# Substitutions in an antibody Fv directed at a phage protein

The binder covers a largely acidic surface of a phage protein from Gammaproteobacteria, made up of an N-terminal loop, the helix that follows it and part of a neighbouring helix. All structures and binding outcomes described here come from computation and have not been measured.

Target sequence: MTDQQDDFMTEETLIETVKNQIEDGSPVAVKETLMRLVMTGNPREDAIEMMACALAVEVFDVMKNGAEFNQKRYKENLESLPDMSFMGDE

Starting Fv sequence: VH: EVQLVESGGGLVQPGRSLRLSCAASGFTVSDSIMHWVRQVPGKGLEWVSGIERLTGYTGYVKSVKGRFTISRDNAKNSLYLQMNSLRAEDTALYYCVKREFLLRSSYYSDSWGQGTLVTVSS VL: DIQMTQSPSTLSASVGDRVTITCRASQSISNSLAWYQQKPGKAPKFLIYKASKLQRGTPSRFSGSGDGTEFSLTISSLQPDDFATYYCLEYYIYPLTFGQGTKVEIK

Structure prediction before any mutation:
């Protein structure tokens, strides 16, 4: 797995996708996570960026490895925020 | 005011290396999505490389993969493009570009430097 | 990689004309498309994002439309300042891809 991978979704597209998930209310975990992060003191923009990182894990796996979008992992990573350890050790 | 100043262009022989620099002011490079875009004089635009803010992802156009490396130095607030194994087709004006997007800004736009010319010729 | 096919390559028009430029993507890019204007000797100027949203300062005679694979930029009544080269850019997935450009010339 190298930085020579062909395609990856842009940050702007990841952010827009999260915004659409919030607006649609689907999956429910996205809107719930936004509300929780904001109510616990995170600016809305920071919350959306953290959620975009959780989305990026799934999108990377789908695009690089041909996996199916893992809804359970997405939900779990969203619920762990602001803990970002799912982005890896570094 | 956002300013981007490219440097490091010049005339080089094929197979040689150059490092382009982009000195930024008015914003923090590590807080922004940054791109290199090139244009052969009289021709169209080509996106060359980008580095993302959130994920740290770096991307390259196919023709430069394995030869070019985008990087940044937060202490110097600068963006770089290391260009190795240069070819005649790499001859172009190279722009440093900052992407401004709505999440952190009151409006969506981008900022472009003046460009630095790279000429690869024997 | 996504291919962007922009047409026409050159367009001759008069002041006051309605001008339409199109871009086609080789796969869906949703609405992640921008339009740029470039005049000789200058860096490109950002006009439109999200296929149809006007950047602040873009005159209202400019409009963008499209979603998925088919996009257009329309200038409703061409002005002298609008003679330039126009580019679309997909920013959906890396690598980013510009269209080949459309030069709008005075007739």

Numbering runs sequentially along each chain, without an antibody numbering scheme. Binder residues are marked heavy-chain or light-chain, and their contact partners belong to the target. Initially, CDR-L3 lies along target residues Asp7 to Thr13, CDR-H2 meets Phe8, Glu11 and Glu49, and CDR-H3 spans both helices. Each mutant is made from, and compared with, the best design so far, called the incumbent.

## CDR-H2 and the start of the first helix

The first mutant carries heavy-chain Glu52Lys. The glutamate rests against Thr10 and Glu11 and hydrogen-bonds to the Glu11 backbone, despite lying near that residue's negative charge. Glu52Lys appears to impair predicted binding severely. The mutant cannot be docked with confidence, so its contacts are unknown. Lysine would complement the nearby charge, but its side chain cannot accept a hydrogen bond, which may matter more here.

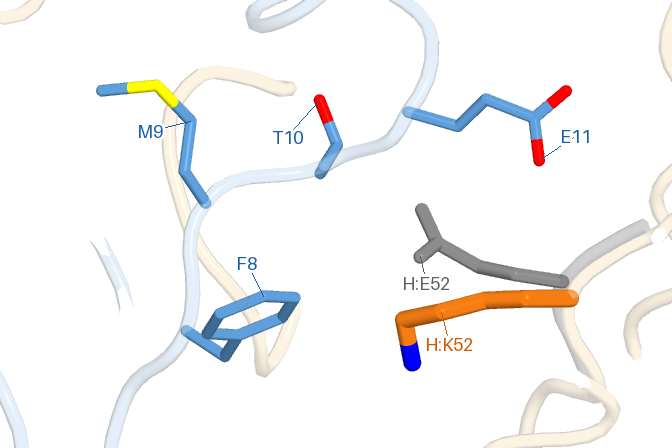
Heavy-chain Glu52Lys is overlaid on the earlier pose near Phe8, Met9, Thr10 and Glu11, with the old side chain gray, the new one orange and target residues blue. In every panel, a dashed line is a polar contact in that particular model; the discussion ignores those that don't recur across predictions.

Heavy-chain Gly56Arg replaces a residue with no persistent target contact. Computationally, this mutant binds more favorably than the incumbent and takes its place. The arginine also lacks a persistent contact, and light-chain Tyr92 loses a backbone hydrogen bond to Thr13, so the contacts do not explain the gain. Longer-range attraction to the acidic target is one possibility.

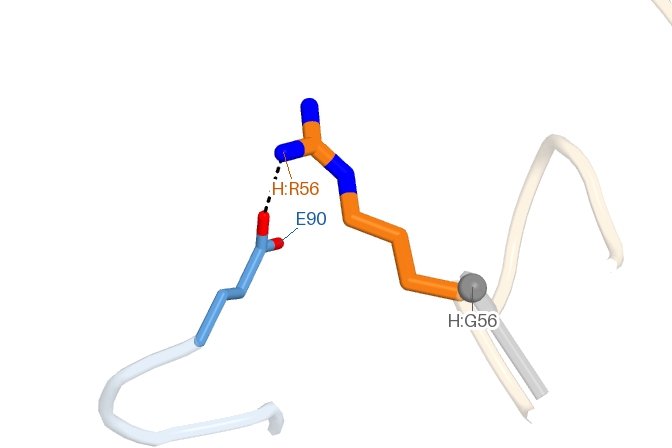
Heavy-chain Gly56Arg is shown with target Glu90.

## CDR-L3 and the N-terminal loop

Heavy-chain Arg56Lys is combined with light-chain Tyr91Ala and Tyr92Gln. Heavy-chain Arg56 has no lasting partner, while light-chain Tyr91 lies against Glu12 and light-chain Tyr92 against Met9 and Thr13; both tyrosines bond to Thr10 through their backbones. This variant is a weaker predicted binder than the incumbent and is dropped. The lysine finds no partner either. The Thr10 bonds survive, but the alanine gives up Glu12, the glutamine gives up Met9, and heavy-chain Arg104 loses its salt bridges to Asp46 and Glu49. Reduced aromatic packing is a plausible cause, although no single substitution can be blamed.

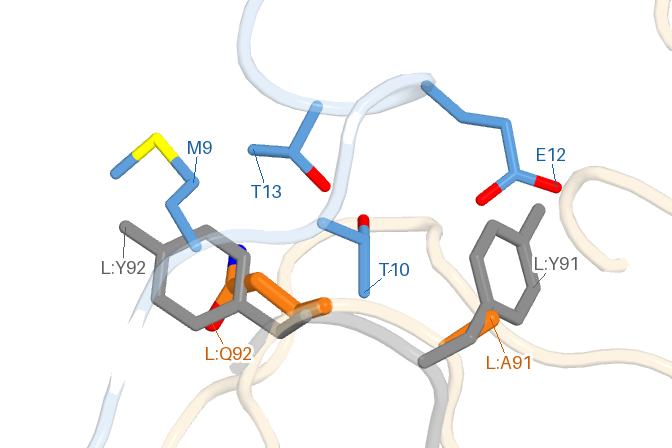
Light-chain Tyr92Gln and Tyr91Ala are shown with target Met9, Thr10, Glu12 and Thr13.

The next mutant carries light-chain Tyr92Phe, Pro95Trp and Leu96Phe. The tyrosine contacts Met9, Thr10 and Thr13, the proline only grazes Asp6 and Asp7, and the leucine just reaches Thr10. Relative to the incumbent, predicted binding deteriorates sharply, and the mutant is discarded. No reliable pose emerges. Losing the proline and adding two bulky rings may distort the loop that pairs with the target's backbone, but the three effects cannot be separated.

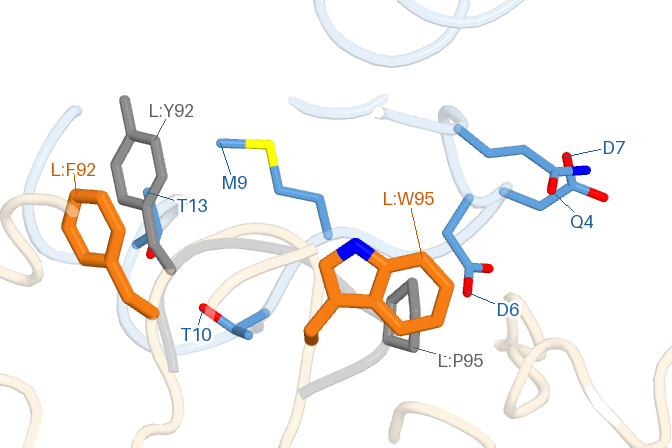
Light-chain Tyr92Phe and Pro95Trp are shown with target residues including Asp6, Asp7, Met9, Thr10 and Thr13.

## The heavy-chain loops and the helical carboxylates

Heavy-chain Arg104Asp reverses the charge of a CDR-H3 residue that lies against Glu45 and forms salt bridges with Asp46 and Glu49. The modelled complex is likely looser than the incumbent's, and the arginine stays. The aspartate only brushes Lys19 and Glu45. A carboxylate is probably repelled by this cluster of acids, and the short side chain offers little packing in return.

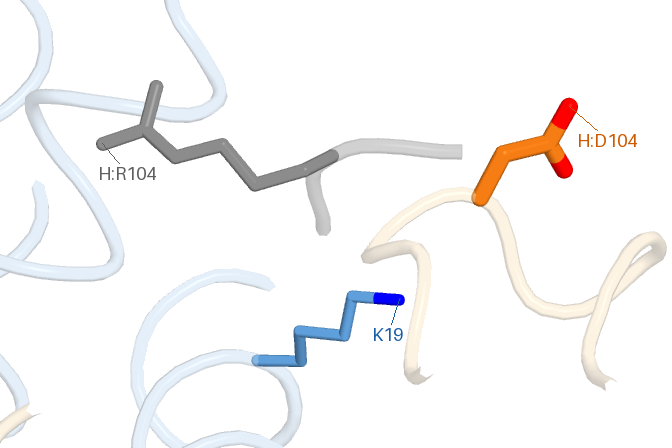
Heavy-chain Arg104Asp is shown with target Lys19, with the old binder overlaid on the new pose.

Heavy-chain Glu52Asn puts a neutral amide in place of the carboxylate that sits against Glu11 and bonds to its backbone. Our model estimates that this diminishes binding, so the glutamate is retained. Asparagine still touches Glu11 but, being shorter, apparently misses the hydrogen bond. Light-chain Tyr92 meanwhile trades its Met9 contact for backbone bonds to Thr10 and Thr13. Together with the lysine mutant, this suggests that the glutamate's bond is worth more than relief from like-charge repulsion.

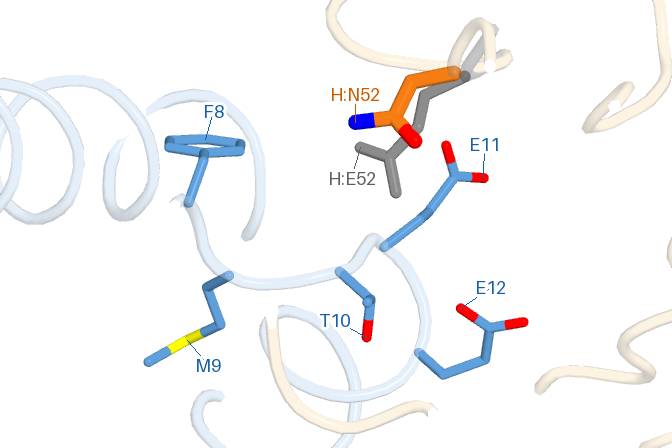
Heavy-chain Glu52Asn is shown with target residues Phe8 through Glu12.

Heavy-chain Phe101Trp enlarges a ring that rests on Glu12 and Ile15. It appears to have no appreciable effect on predicted binding and is not adopted. Tryptophan keeps both contacts and adds Glu11, while the salt bridge from heavy-chain framework residue Lys65 to Asp6 disappears. The site seems to accommodate either ring without rewarding the extra area.

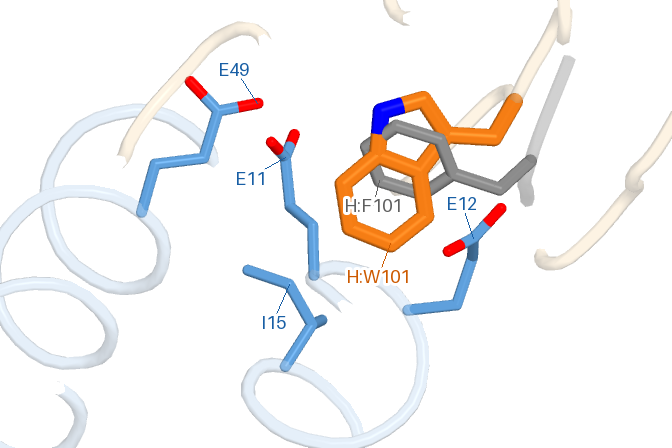
Heavy-chain Phe101Trp is shown with target Glu11, Glu12, Ile15 and Glu49.

## The surface around Glu11, Glu12 and Ile15

Heavy-chain Ile33Thr and Leu54Ile are introduced with light-chain Tyr91His. Heavy-chain Ile33, in CDR-H1, touches Glu11; heavy-chain Leu54 lies against Glu11 and Glu49, with a backbone bond to Glu11; and light-chain Tyr91 rests on Glu12, with a backbone bond to Thr10. Computationally, this mutant compares favorably with the incumbent, and all three substitutions are carried forward.

The threonine now hydrogen-bonds to Glu11 and the histidine to Glu12, while the isoleucine adds Ile15 to the leucine's contacts. Both backbone bonds persist. Heavy-chain Ser106 gains a bond to Lys19, whereas heavy-chain Arg53 loses its salt bridge to Glu11 and heavy-chain Arg104 loses those to Asp46 and Glu49. Giving carboxylates hydrogen-bond donors and Ile15 a nonpolar neighbour plausibly helps, but the credit belongs to the set.

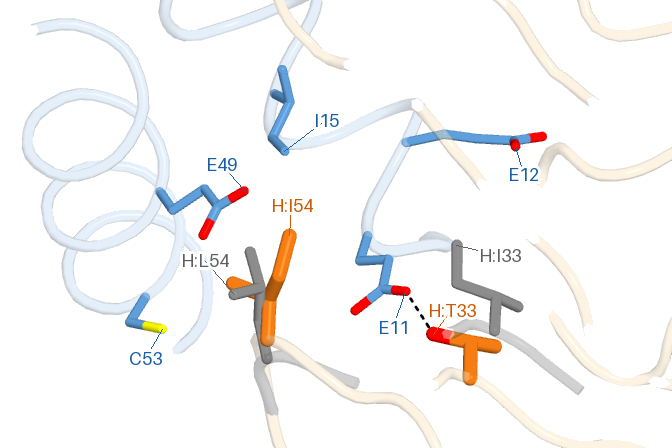
Heavy-chain Leu54Ile and Ile33Thr are shown with target Glu11, Glu12, Ile15, Glu49 and Cys53.

Heavy-chain Leu103Val shortens a side chain lodged between the helices, against Ile15, Lys19, Glu45 and Ile48. The Leu103Val variant is a stronger predicted binder and becomes the incumbent. Valine contacts Ile15, Glu45, Ile48 and Glu49, and the backbones of both it and heavy-chain Arg104 now hydrogen-bond to Lys19. Light-chain Tyr92 also gains a bond to Thr10. The smaller side chain probably lets CDR-H3 settle with its carbonyls toward the target lysine while still covering the two isoleucines.

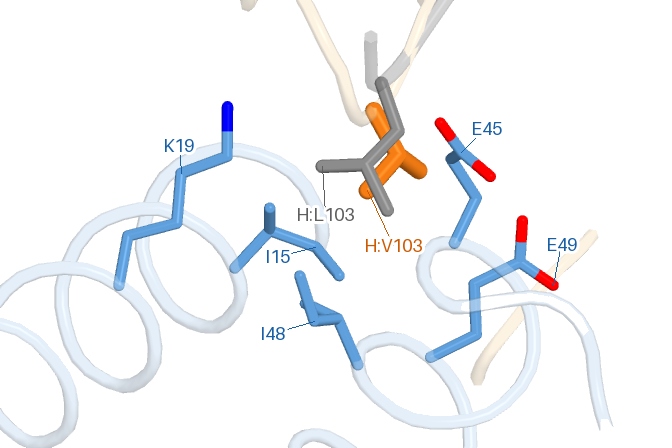
Heavy-chain Leu103Val is shown with target Ile15, Lys19, Glu45, Ile48 and Glu49.

Heavy-chain Arg99Leu replaces the residue at the base of CDR-H3 that forms a salt bridge with Glu12. Predicted binding deteriorates greatly relative to the incumbent, which stands. Leucine makes no lasting target contact, and both the heavy-chain Arg104 bond to Lys19 and the heavy-chain Thr55 contact with Phe8 are lost. Glu12 is enclosed by binder residues, and burying it without a countercharge is likely costly.

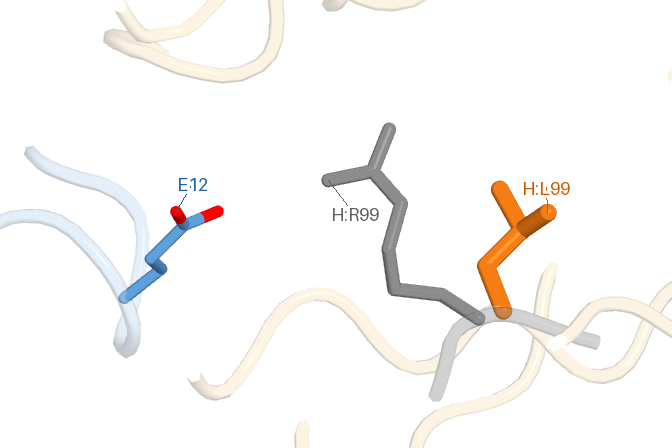
Heavy-chain Arg99Leu is shown with target Glu12.

## CDR-H2 between Phe8 and Glu49

Heavy-chain Tyr57Gln removes a ring that lies against Phe8 and a hydroxyl that bonds to the Asp6 backbone. The modelled complex is likely looser than the incumbent's, so the tyrosine is kept. Glutamine touches Phe8 and Phe60 but misses Asp6. Heavy-chain Arg53 and Ile54 both lose their backbone bonds to Glu11, although the arginine regains a salt bridge to it. The tyrosine may hold the target's N-terminal loop and help position CDR-H2.

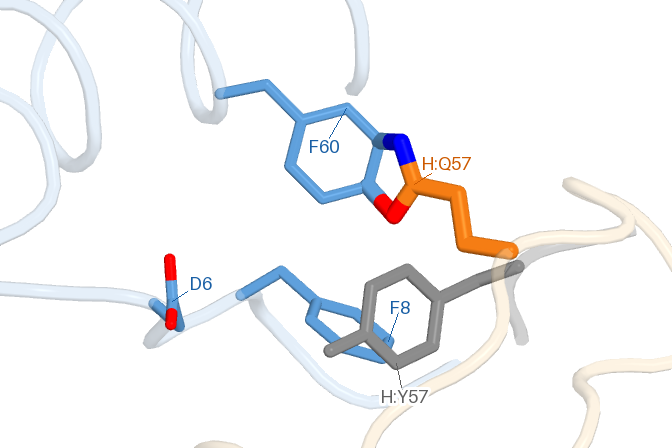
Heavy-chain Tyr57Gln is shown with target Asp6, Phe8 and Phe60.

Heavy-chain Ile54Lys places a charge at a position that contacts Glu11, Ile15 and Glu49 and bonds to Glu11 through its backbone. Our model estimates that binding diminishes, and the substitution is dropped. Lysine forms a salt bridge with Glu49 but leaves Glu11 and Ile15, and heavy-chain Arg53 also loses its backbone bond to Glu11. The new ion pair apparently does not compensate for the lost packing and hydrogen bonds.

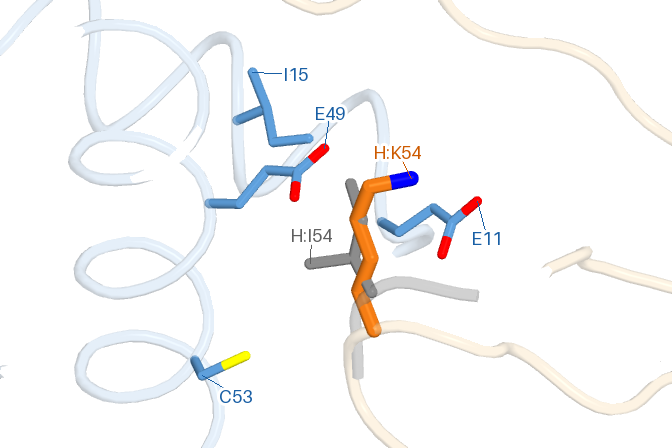
Heavy-chain Ile54Lys is shown with target Glu11, Ile15, Glu49 and Cys53.

Heavy-chain Arg53Asn alters a residue with a backbone bond to Glu11 and a salt bridge to Glu49. It appears to impair predicted binding and is not carried forward. Asparagine retains only a marginal contact with Glu11, which heavy-chain Thr55 now engages instead. A short, neutral side chain presumably lacks both the reach and the charge to pair with Glu49.

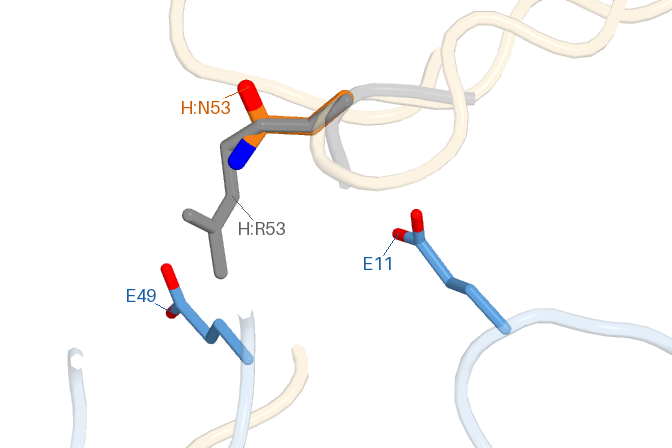
Heavy-chain Arg53Asn is shown with target Glu11 and Glu49.

Heavy-chain Thr55Arg replaces a small residue that rests against Phe8. Computationally, the mutant binds less favorably than the incumbent, which remains in place. The arginine finds no stable partner, heavy-chain Thr33 and Arg53 lose their hydrogen bonds to Glu11, and heavy-chain Glu52 leaves Thr10. The long side chain may displace the loop, suggesting that the value of a positive charge depends on its position.

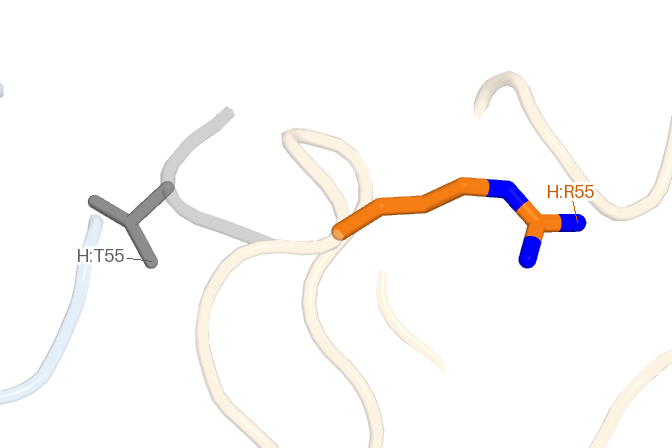
Heavy-chain Thr55Arg is shown with the old binder overlaid on the new pose, and no target residue is near enough to be drawn.

## The tip of CDR-H3

Heavy-chain Arg104Trp changes a residue that, in the current incumbent, lies against Glu45 and bonds to Lys19 through its backbone. This variant is essentially no different from the incumbent in predicted binding and does not replace it. Tryptophan preserves both contacts. Because the arginine's earlier salt bridges are already absent, a large neutral side chain can apparently do the same job. The aspartate result may therefore reflect its negative charge and small size, although it comes from an earlier background.

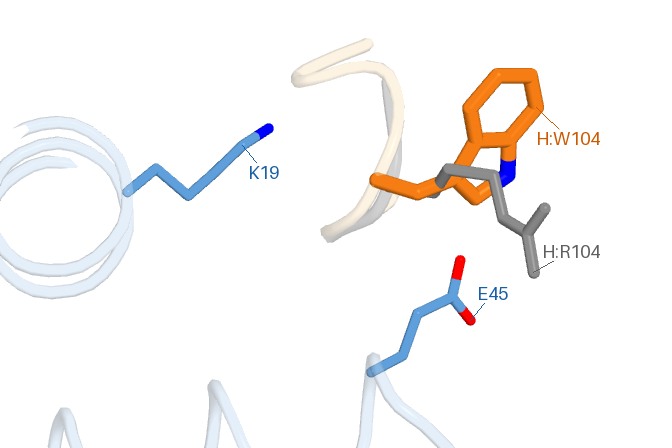
Heavy-chain Arg104Trp is shown with target Lys19 and Glu45.

## The resulting interface

The best design overall carries heavy-chain Ile33Thr, Leu54Ile, Gly56Arg and Leu103Val, together with light-chain Tyr91His. It is predicted to bind far better than the starting Fv, with a confidently modelled interface. In this complex, heavy-chain Arg56 forms a salt bridge with Glu90, a contact not established when the arginine first appears.

Final Fv sequence: VH: EVQLVESGGGLVQPGRSLRLSCAASGFTVSDSTMHWVRQVPGKGLEWVSGIERITRYTGYVKSVKGRFTISRDNAKNSLYLQMNSLRAEDTALYYCVKREFLVRSSYYSDSWGQGTLVTVSS VL: DIQMTQSPSTLSASVGDRVTITCRASQSISNSLAWYQQKPGKAPKFLIYKASKLQRGTPSRFSGSGDGTEFSLTISSLQPDDFATYYCLEHYIYPLTFGQGTKVEIK

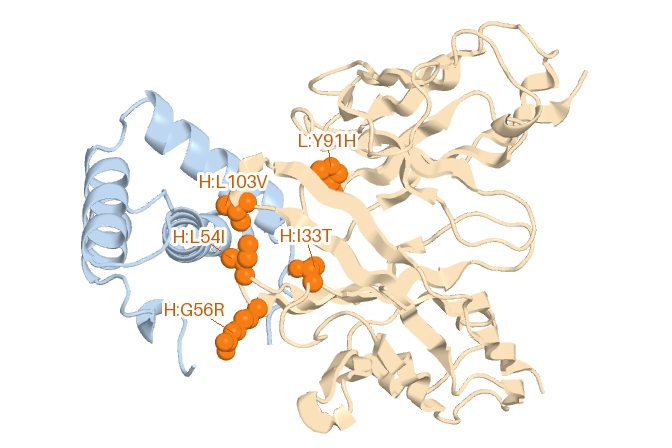
The whole final complex is shown with the target pale blue, the binder pale orange and side chains that differ from the start as orange spheres.

## What the target asks of a binder

The predictions favor precisely placed partners for the target's Glu11 and Glu12. Glu12 calls for the positive charge of heavy-chain Arg99. Glu11 is held by heavy-chain Glu52, which bonds to its backbone, and by the backbones of heavy-chain Arg53 and Ile54, with the arginine also pairing with Glu49. Hydrogen-bonding side chains at heavy-chain 33 and light-chain 91 suit these two glutamates, though they are supported only jointly with heavy-chain Ile54.

Around Ile15 and Ile48, the models favor nonpolar residues: a branched aliphatic side chain at heavy-chain 54, either phenylalanine or tryptophan at heavy-chain 101, and a compact valine at heavy-chain 103, with the adjacent backbone bonded to Lys19. Along the N-terminal loop, they favor heavy-chain Tyr57 and Thr55 against Phe8, and a CDR-L3 that keeps its backbone pairing with Phe8 and Thr10. At the periphery, arginine is preferred to glycine at heavy-chain 56, and heavy-chain 104 accepts arginine or tryptophan.

The predictions disfavor removing the countercharge of Glu12, placing an acid at heavy-chain 104, and combining the loss of the CDR-L3 proline with bulky aromatics. They also disfavor adding positive charge indiscriminately: acidic as this target is, the basic residues tried at heavy-chain 52, 54 and 55 all weaken computed binding.